Biochemist: The target is the phage gp6-like head-tail connector protein, or possibly one domain of it. Proteins of this kind help join the DNA-filled head of a phage to its tail. Its sequence is: MTVELADLKISLRVDIDTDNDILQSYIDSAVAFLKNAIGADDANNTFYSRSDVSPLFDTATLALAGAYYSNRSALTNISAVPVPLVSDNIIDQLRMIWEDWQLSLETTTGDNDGD
The binder is a minibinder of 78 residues, and it starts as: SNMTIKELIELLEEVLEKTDDPIAKIWFQILIIGFKRIKKAIDEDGNFSESHRAYIENFMEEVKNWAEKVKKEIEAAQ

The predicted pose of the binder on its target:
């Protein structure tokens, strides 16, 4: 499950197509920012596709993209009052889960002796 | 004492309908979409709520308190 342009347009109450390219760029920017703050996925999108990750990640993506739209200068700063509450809390939780996922990969890699 | 995800979504929808603050409308719509996705994941994956229980409960409480604050502000303006 991923954030679609339609989801953002519903959130922003935008019914027209004039800003679609800009709105998509805000989604892409939000995704890039969040993955940099949380951690990188593997080539198969294993982490961000998890059912215990993607709903929180998508919520934070919508929050950031919405903030970018609401404040055109927000690509450098986010000033909407509830956005830091949502995205900072979600980033902290997902970073913990990402670190646990990395540890599980090390256990699998370290088990090469049994192969 | 703990609010369910369904009850929180209903509160958010109520306040979304009542507010005429355009920033608040954006936030309520974002949170409604987000919690509907969270609820769907919980319904489909029985282990989701166990791994995230404390976080989800705290996040829901913070959102509830904010939504109730906005609701009180609307009612005080009437």
């Amino acid at each position: 499950m991923t954030v679609e342009l339609a989801d953002l347009k519903i959130s922003l109450r935008v019914d027209i197509d004039t800003d679609n390219d800009i709105l998509q760029s805000y989604i892409d920017s939000a995704v890039a920012f969040l993955k940099n703050a949380i951690g990188a996925d593997d080539a198969n999108n294993t982490f961000y596709s998890r059912s215990d990750v993607s709903p929180l990640f998508d919520t934070a993506t919508l929050a950031l993209a919405g903030a970018y739209y609401s404040n055109r200068s927000a690509l450098t700063n986010i000033s909407a009052v509830p956005v830091p509450l949502v995205s900072d809390n979600i980033i902290d939780q997902l970073r913990m889960i990402w670190e646990d996922w990395q540890l599980s990969l090390e256990t699998t890699t370290g088990d090469n002796d049994g192969d | 004492s703990n609010m369910t995800i369904k009850e929180l979504i209903e509160l958010l929808e109520e306040v979304l309908e009542k507010t005429d603050d355009p920033i608040a409308k954006i936030w309520f719509q974002i949170l409604i979409i987000g919690f509907k996705r969270i609820k769907k994941a919980i319904d489909e994956d029985g282990n989701f709520s166990e791994s995230h229980r404390a976080y989800i409960e705290n996040f829901m409480e913070e959102v509830k308190n904010w939504a109730e604050k906005v609701k009180k502000e609307i009612e005080a303006a009437q």
What does the site look like?

Structural biologist: It is mostly greasy, built from several target helices and the loops between them. The target's L62, A63, V86 and I90 offer nonpolar surface, while its D7 and D58 add negative charge. The binder covers this with its second and third helices. From helix 2, I30 and I33 lie against the target's L62, and R37 forms salt bridges with D7 and D58. From helix 3, Y55 packs on L56, N89, I90 and Q93. Every structure here is a computed model, and every gain, loss or tie is a computed estimate, not a measurement.

Biochemist: Take K40L first. K40 is on binder helix 2 and has no steady contact with the target. Does the leucine make the binder bind better?

Structural biologist: No, it is predicted to bind worse, so the parent stays as it is. The contacts don't explain this: K40 has none to lose, and the mutant's modelled pose is too uncertain to show what L40 does.

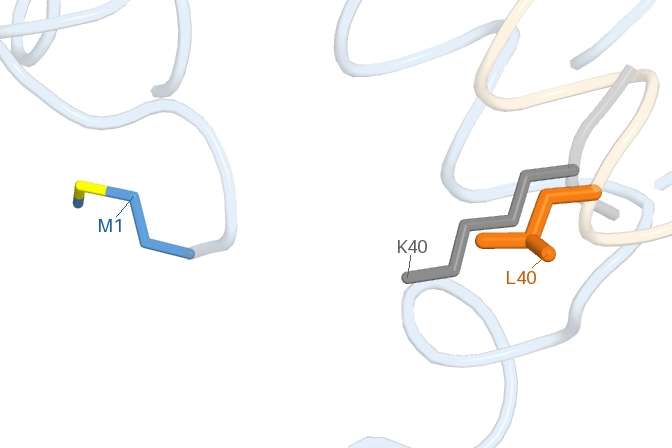
K40L in close-up, with the old side chain in gray, the new one in orange and the target's M1 in blue. Here and below, any dashes link polar atoms that lie close in one sampled model; only those that persist from model to model count as bonds in the text.

Biochemist: Now I33A, also on helix 2. I33 packs on the target's L62. Is the alanine an upgrade?

Structural biologist: No, a downgrade, by prediction, and I33 stays. No reliable contacts can be read for A33. The likely reason is size: alanine has much less greasy surface to set against L62.

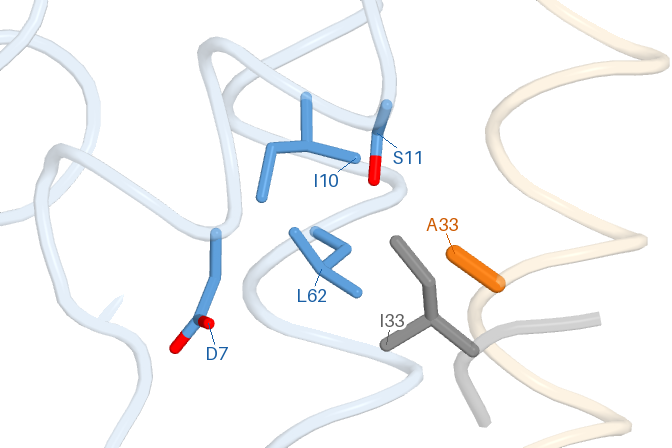
I33A in close-up, with the target's D7, I10, S11 and L62.

Biochemist: Claim: the I30R mutant and the parent bind the target about equally. I30 packs on the target's L62 and A63. True or false?

Structural biologist: False; the mutant is predicted to bind worse, and the parent keeps I30. The model gives R30 no dependable placement. Presumably a charged side chain is a poor match for the nonpolar surface of L62 and A63.

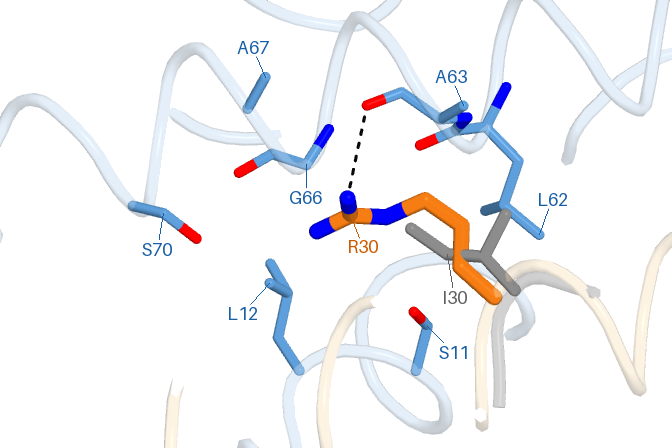
I30R in close-up, with target residues including L62, A63, G66 and A67.

Biochemist: Next is a double mutant, G34N/Y55M. G34, on helix 2, only grazes the target's T59. Y55, on helix 3, packs on L56, N89, I90 and Q93. Beneficial, detrimental or neutral?

Structural biologist: Detrimental, as predicted, so neither replacement is carried forward. The new contacts can't be read with any trust. Methionine lacks the aromatic ring of Y55, which may matter, but N34 could be equally to blame. The pair doesn't separate them.

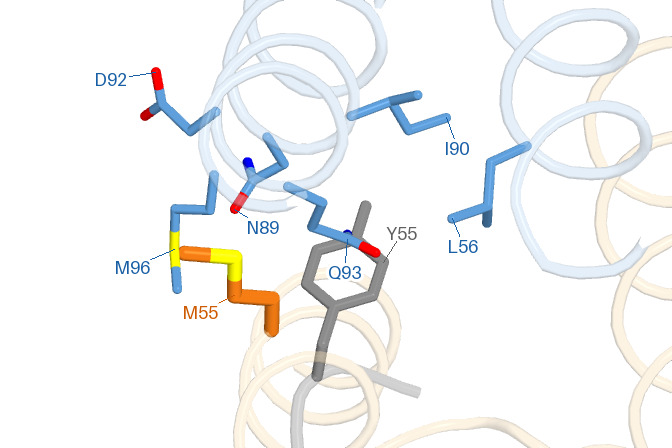
The Y55M replacement in close-up, with target residues including L56, N89, I90 and Q93.

Biochemist: Another pair: L31I/F48E. L31, on helix 2, lightly touches the target's V86. F48, in the loop between helices 2 and 3, packs on S51 and D52. Does the pair improve binding?

Structural biologist: No, the mutant is predicted to bind worse, and the parent is unchanged. Its pose is too unsure to give new contacts. One plausible cause is that E48 brings a negative charge near the target's own D52, though I31 changes at the same time and can't be ruled out.

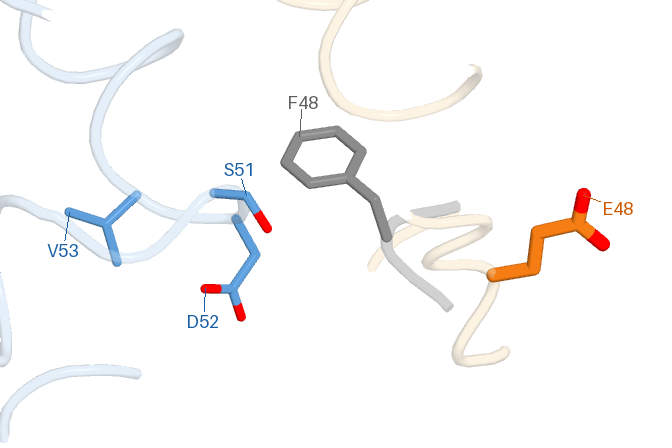
The F48E replacement, with the variant laid onto the earlier design's pose, beside the target's S51, D52 and V53.

Biochemist: W27Y, on helix 2. W27 packs on the target's A63, P82 and V83. Upgrade or not?

Structural biologist: An upgrade, by prediction, and W27Y becomes part of the parent. The side chain of Y27 hydrogen-bonds to the backbone of the target's A63 and A67, and it packs on A63, I78, V81 and V83. The likely advantage is that tyrosine stays aromatic while its hydroxyl adds polar contacts that the tryptophan isn't seen to make.

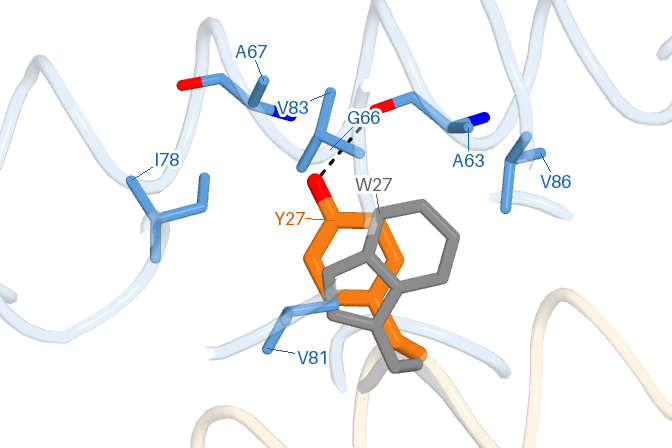
W27Y in close-up, with target residues including A63, A67, V81 and V83.

Biochemist: Claim: W66H leaves binding about equal to the parent's. W66 is on helix 3 and packs on the target's V81 and P82. True or false?

Structural biologist: False; the mutant is expected to bind worse, so W66 stays. H66 has no trustworthy contacts in the model. Histidine is smaller and more polar than tryptophan, which probably suits V81 and P82 less well.

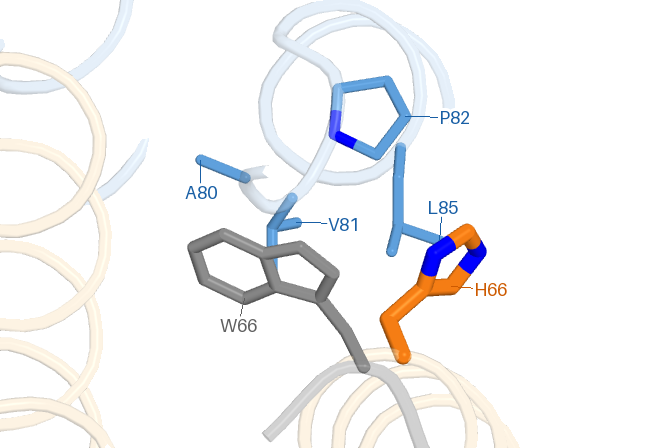
W66H in close-up, with the target's A80, V81, P82 and L85.

Biochemist: What label fits A41G/F48M? A41, on helix 2, packs on the target's S51, and F48, in the loop, packs on S51 and D52.

Structural biologist: Detrimental, and the predicted drop is large. The parent keeps A41 and F48. No dependable new contacts can be read. Both replacements trim what faces S51, a methyl group in one case and an aromatic ring in the other, so lost packing is a fair guess. How much each contributes is unknown.

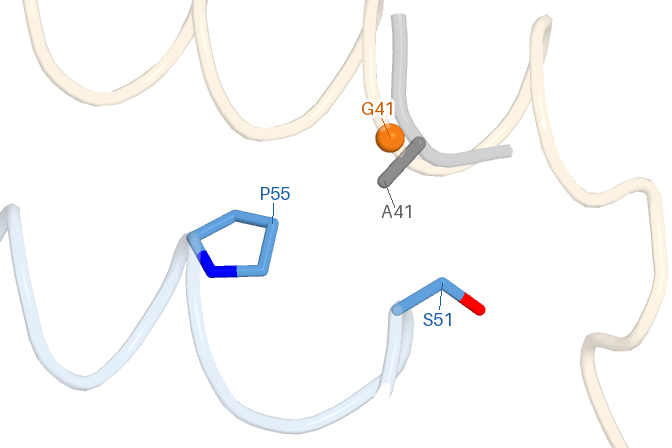
The A41G replacement in close-up, with the target's S51 and P55.

Biochemist: Back to position 27, with Y27H. In the parent, Y27 hydrogen-bonds to the backbone of the target's A63 and A67 and packs on A63, I78, V81 and V83. Does histidine bind better?

Structural biologist: No, it is predicted to bind worse, and Y27 remains. The model doesn't place H27 reliably. Histidine is also aromatic, but it is smaller and more polar, probably a weaker partner for so many nonpolar neighbors.

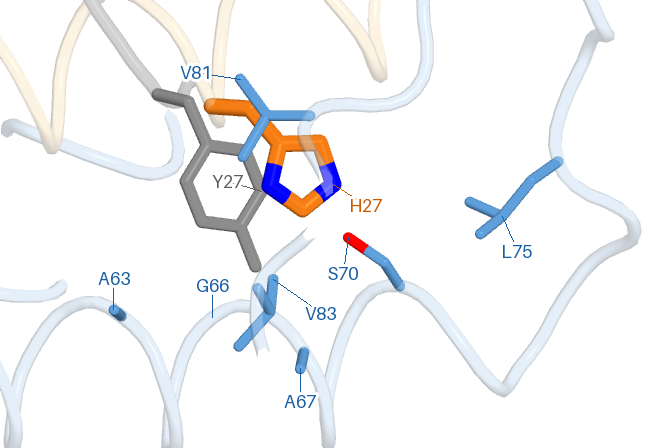
Y27H in close-up, with target residues including A63, A67, V81 and V83.

Biochemist: I23R sits near the start of helix 2, where I23 packs on the target's L75. Is it an upgrade?

Structural biologist: No, a downgrade, and a large one by prediction. I23 stays in the parent. R23 has no readable contacts. As with I30R, the likely problem is a charge placed where the target offers a greasy side chain.

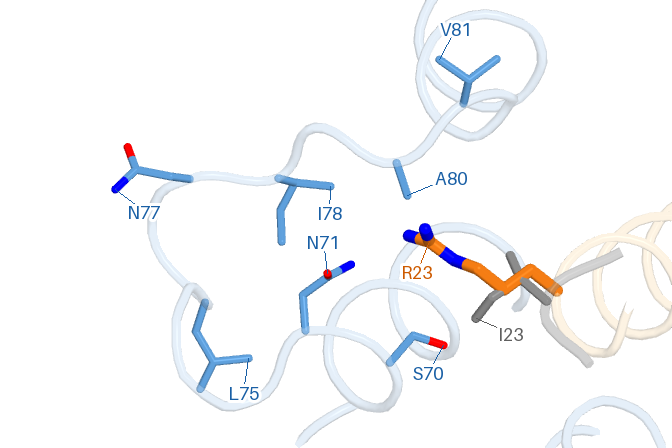
I23R in close-up, with target residues including S70, L75, I78 and V81.

Biochemist: Claim: R37Y binds about as well as the parent. R37, on helix 2, forms salt bridges with the target's D7 and D58 and packs on M1 and P55. True or false?

Structural biologist: False; the mutant is predicted to bind worse, so R37 is kept. No firm pose shows what Y37 touches. Tyrosine has no positive charge to answer the two aspartates, which is the most likely reason.

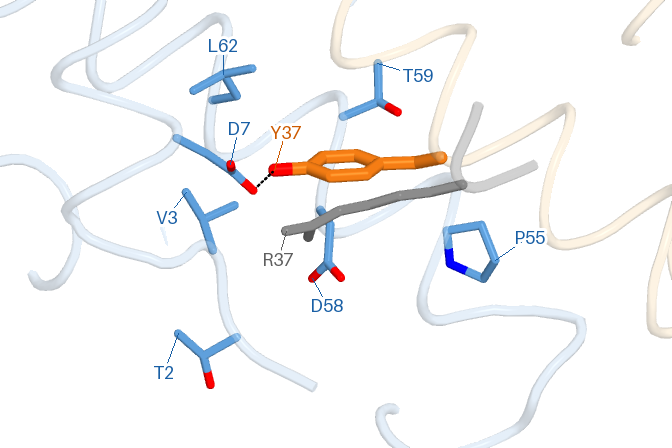
R37Y in close-up, with target residues including D7, P55, D58 and T59.

Biochemist: G34A adds just one methyl group on helix 2, and G34 only grazes the target's T59. Which label?

Structural biologist: Detrimental, with a large predicted loss, so the glycine stays. The contacts don't account for a drop of that size, and A34 has no reliable pose. A lack of room for any side chain there is possible, but unproven.

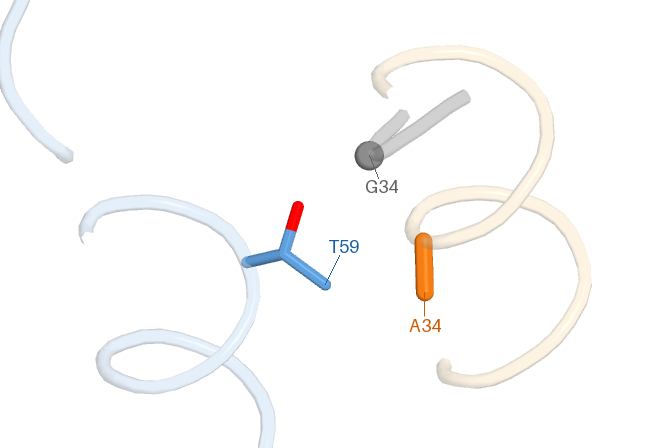
G34A in close-up, with the target's T59.

Biochemist: Y55F removes a single hydroxyl on helix 3. Y55 packs on the target's L56, N89, I90 and Q93, and its side chain hydrogen-bonds to the backbone of N89 and I90. Does the mutant bind better?

Structural biologist: Yes, binding is predicted to go up, and F55 joins Y27 in the parent. F55 packs on the same four residues without the hydrogen bonds, and the binder's H52 now packs on the target's Q93 as well. The inference is that the ring's packing matters more here than the hydroxyl's polar contacts.

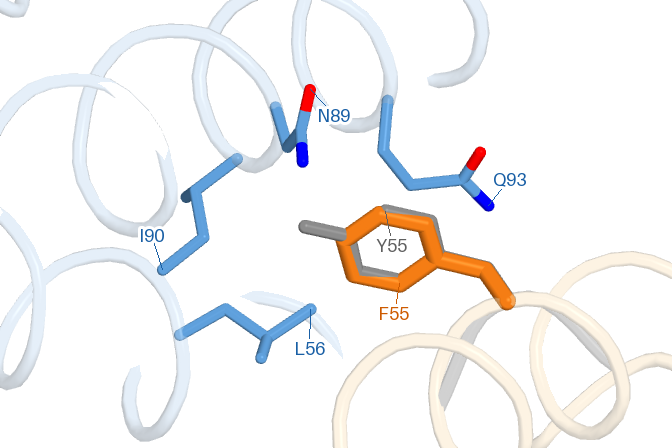
Y55F in close-up, with the target's L56, N89, I90 and Q93.

Biochemist: A double mutant again, L31Y/K69Q. L31 lightly touches the target's T59 and V86. K69, on helix 3, has no steady contact. Upgrade, downgrade or sidegrade?

Structural biologist: An upgrade, and a large one by prediction. Both replacements enter the parent. The side chain of Y31 hydrogen-bonds to the backbone of the target's P84 and packs on V86, while Q69 packs on V81. Elsewhere, the binder's D21 gains a hydrogen bond and packing with S79, and F59 packs on L56. Y27 loses its packing on V81, and E62 its packing on L85. Tyrosine's mix of ring and hydroxyl plausibly suits P84 and V86, but this pair alone can't divide the credit.

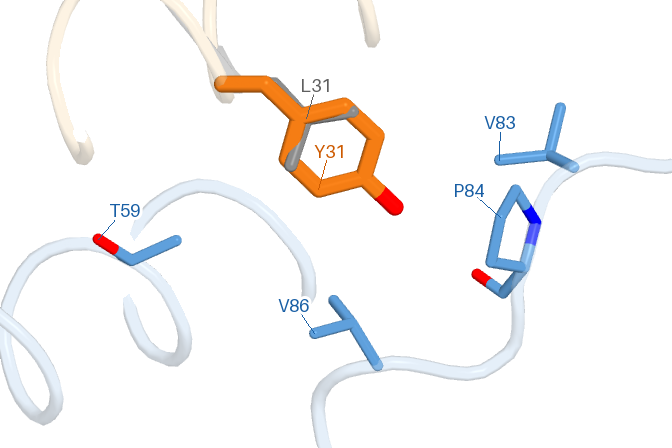
The L31Y replacement in close-up, with the target's T59, V83, P84 and V86.

Biochemist: Claim: E62Q and the parent bind about equally. E62, on helix 3, hydrogen-bonds to the target's N89. True or false?

Structural biologist: True, about equally, according to the prediction. With no gain, the parent keeps E62. Q62 makes only light contact with P84 and N89. The negative charge and the hydrogen bond at this position therefore seem to count for little.

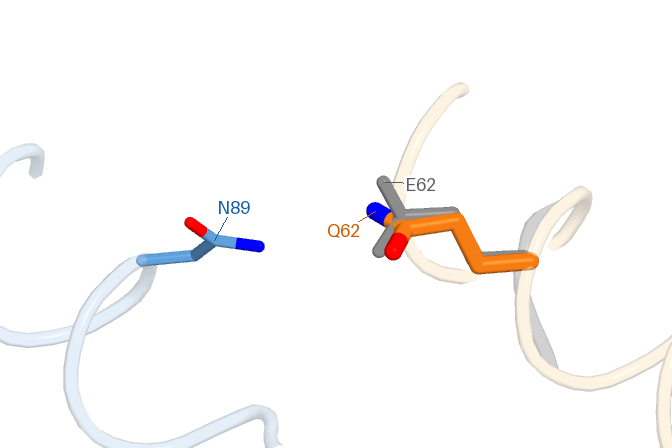
E62Q in close-up, with the target's N89.

Biochemist: Y31L/F55Y restores the earlier residue at two positions. Y31 hydrogen-bonds to the backbone of the target's P84 and packs on V86. F55 packs on L56, N89, I90 and Q93. Your label?

Structural biologist: Detrimental, with a large predicted loss, so Y31 and F55 stay. L31 only grazes V86. Y55 keeps its packing and gains a hydrogen bond to the backbone of I90. The binder's F59 loses its packing on L56 and T59, and D21 its packing on S79, although Y27 gains packing on V81 and P82. Losing the tyrosine's contacts at 31 may explain much of this, but the two changes come together.

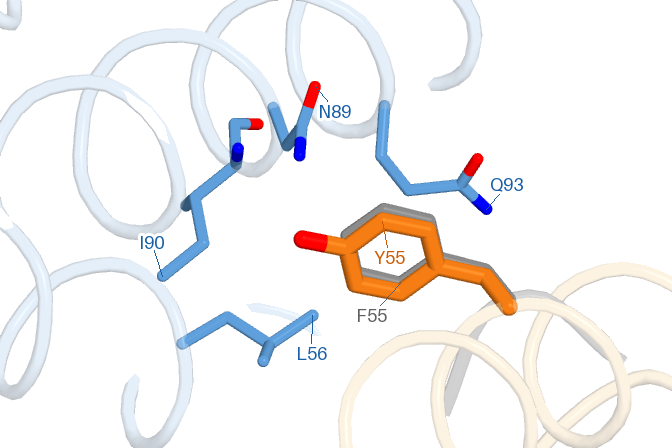
The F55Y replacement in close-up, with the target's L56, N89, I90 and Q93.

Biochemist: Y31E tests position 31 by itself, with the same P84 and V86 contacts at stake. Does glutamate improve binding?

Structural biologist: No, the mutant is predicted to bind far worse, and Y31 stays. E31 only brushes P84 and V86. D21 also loses its contacts with the target's S79, and Y27 its hydrogen bond to the backbone of A63. Glutamate has no ring and carries a charge, a likely mismatch for V86. Because this is a single replacement, it ties the loss to position 31.

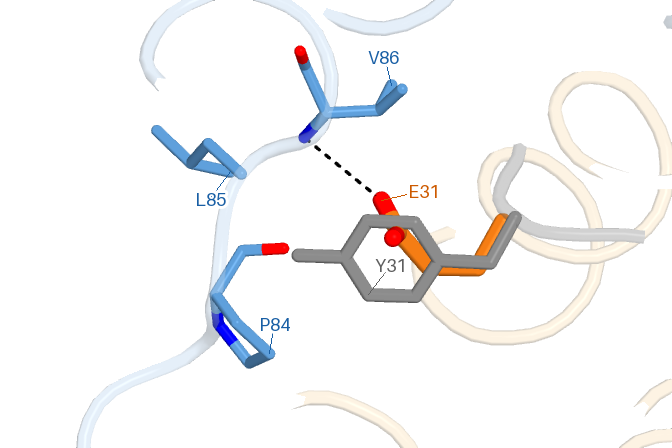
Y31E, with the old binder laid onto the new pose, beside the target's P84, L85 and V86.

Biochemist: And A41Y? A41 packs on the target's S51. Is the larger side chain an upgrade?

Structural biologist: No, a downgrade, by prediction, so A41 stays. Y41 packs on both S51 and D52, yet other contacts disappear: Y31's hydrogen bond to the backbone of P84, I38's packing on L56 and D45's hydrogen bond to S51. The bulk of tyrosine probably disturbs its surroundings more than the added contact repays.

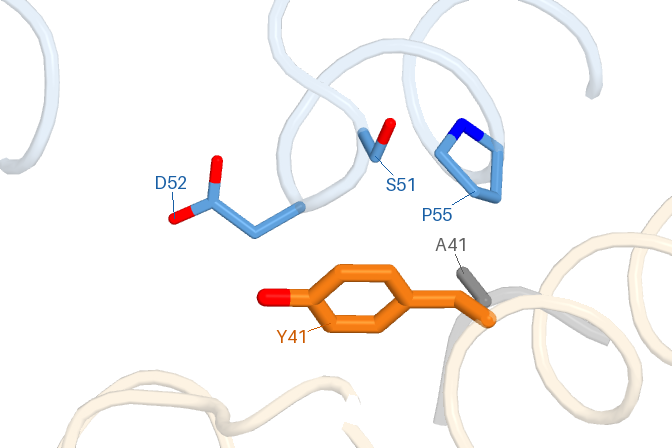
A41Y in close-up, with the target's S51, D52 and P55.

Biochemist: So the best design overall carries W27Y, L31Y, Y55F and K69Q, and it is predicted to bind far better than the start. Its sequence is: SNMTIKELIELLEEVLEKTDDPIAKIYFQIYIIGFKRIKKAIDEDGNFSESHRAFIENFMEEVKNWAEQVKKEIEAAQ

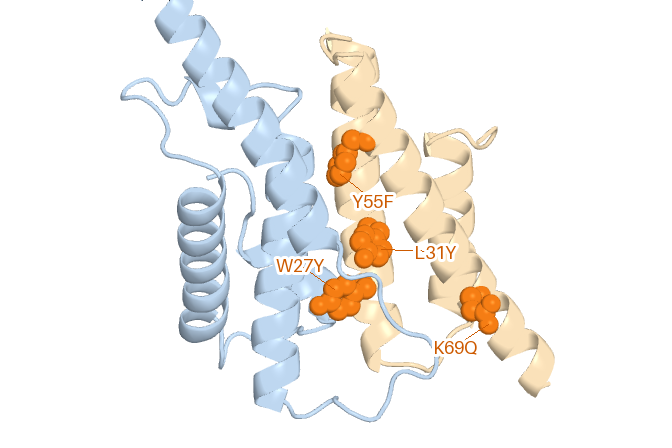
The whole final complex, with the target in pale blue, the binder in pale orange and the side chains that differ from the start as orange spheres.

Biochemist: What does this target want from a binder?

Structural biologist: The predictions favor a greasy stripe on helix 2. I23, I30 and I33 face the target's L75, L62 and A63, and should stay large and nonpolar. Arginine fares badly at 23 and 30, and alanine is too small at 33. Positions 27 and 31 favor tyrosine, which combines a ring with hydrogen bonds to the target's backbone. At 27, both tryptophan and histidine do worse; at 31, glutamate does much worse.

R37 should keep its positive charge for D7 and D58. Position 34 favors glycine, since even alanine costs a lot, and position 41 favors alanine over tyrosine.

On helix 3, position 55 favors phenylalanine, and W66 is preferred to histidine. E62 can become glutamine at little cost.

Biochemist: Where is the advice weaker?

Structural biologist: Wherever changes come together. An aromatic F48 looks sensible beside S51 and D52, but both of its replacements arrive with another change. The same goes for glycine at 41 and for K69Q, whose own share of the gain is unknown. K40L does worse for no visible reason. H52 and F59 make good modelled contacts, but no replacement tests them.

The main things to avoid are charges against the greasy surface, and extra bulk where the helix passes close to the target. A new contact isn't a gain if it costs others nearby. Whether any of these designs really binds remains unknown.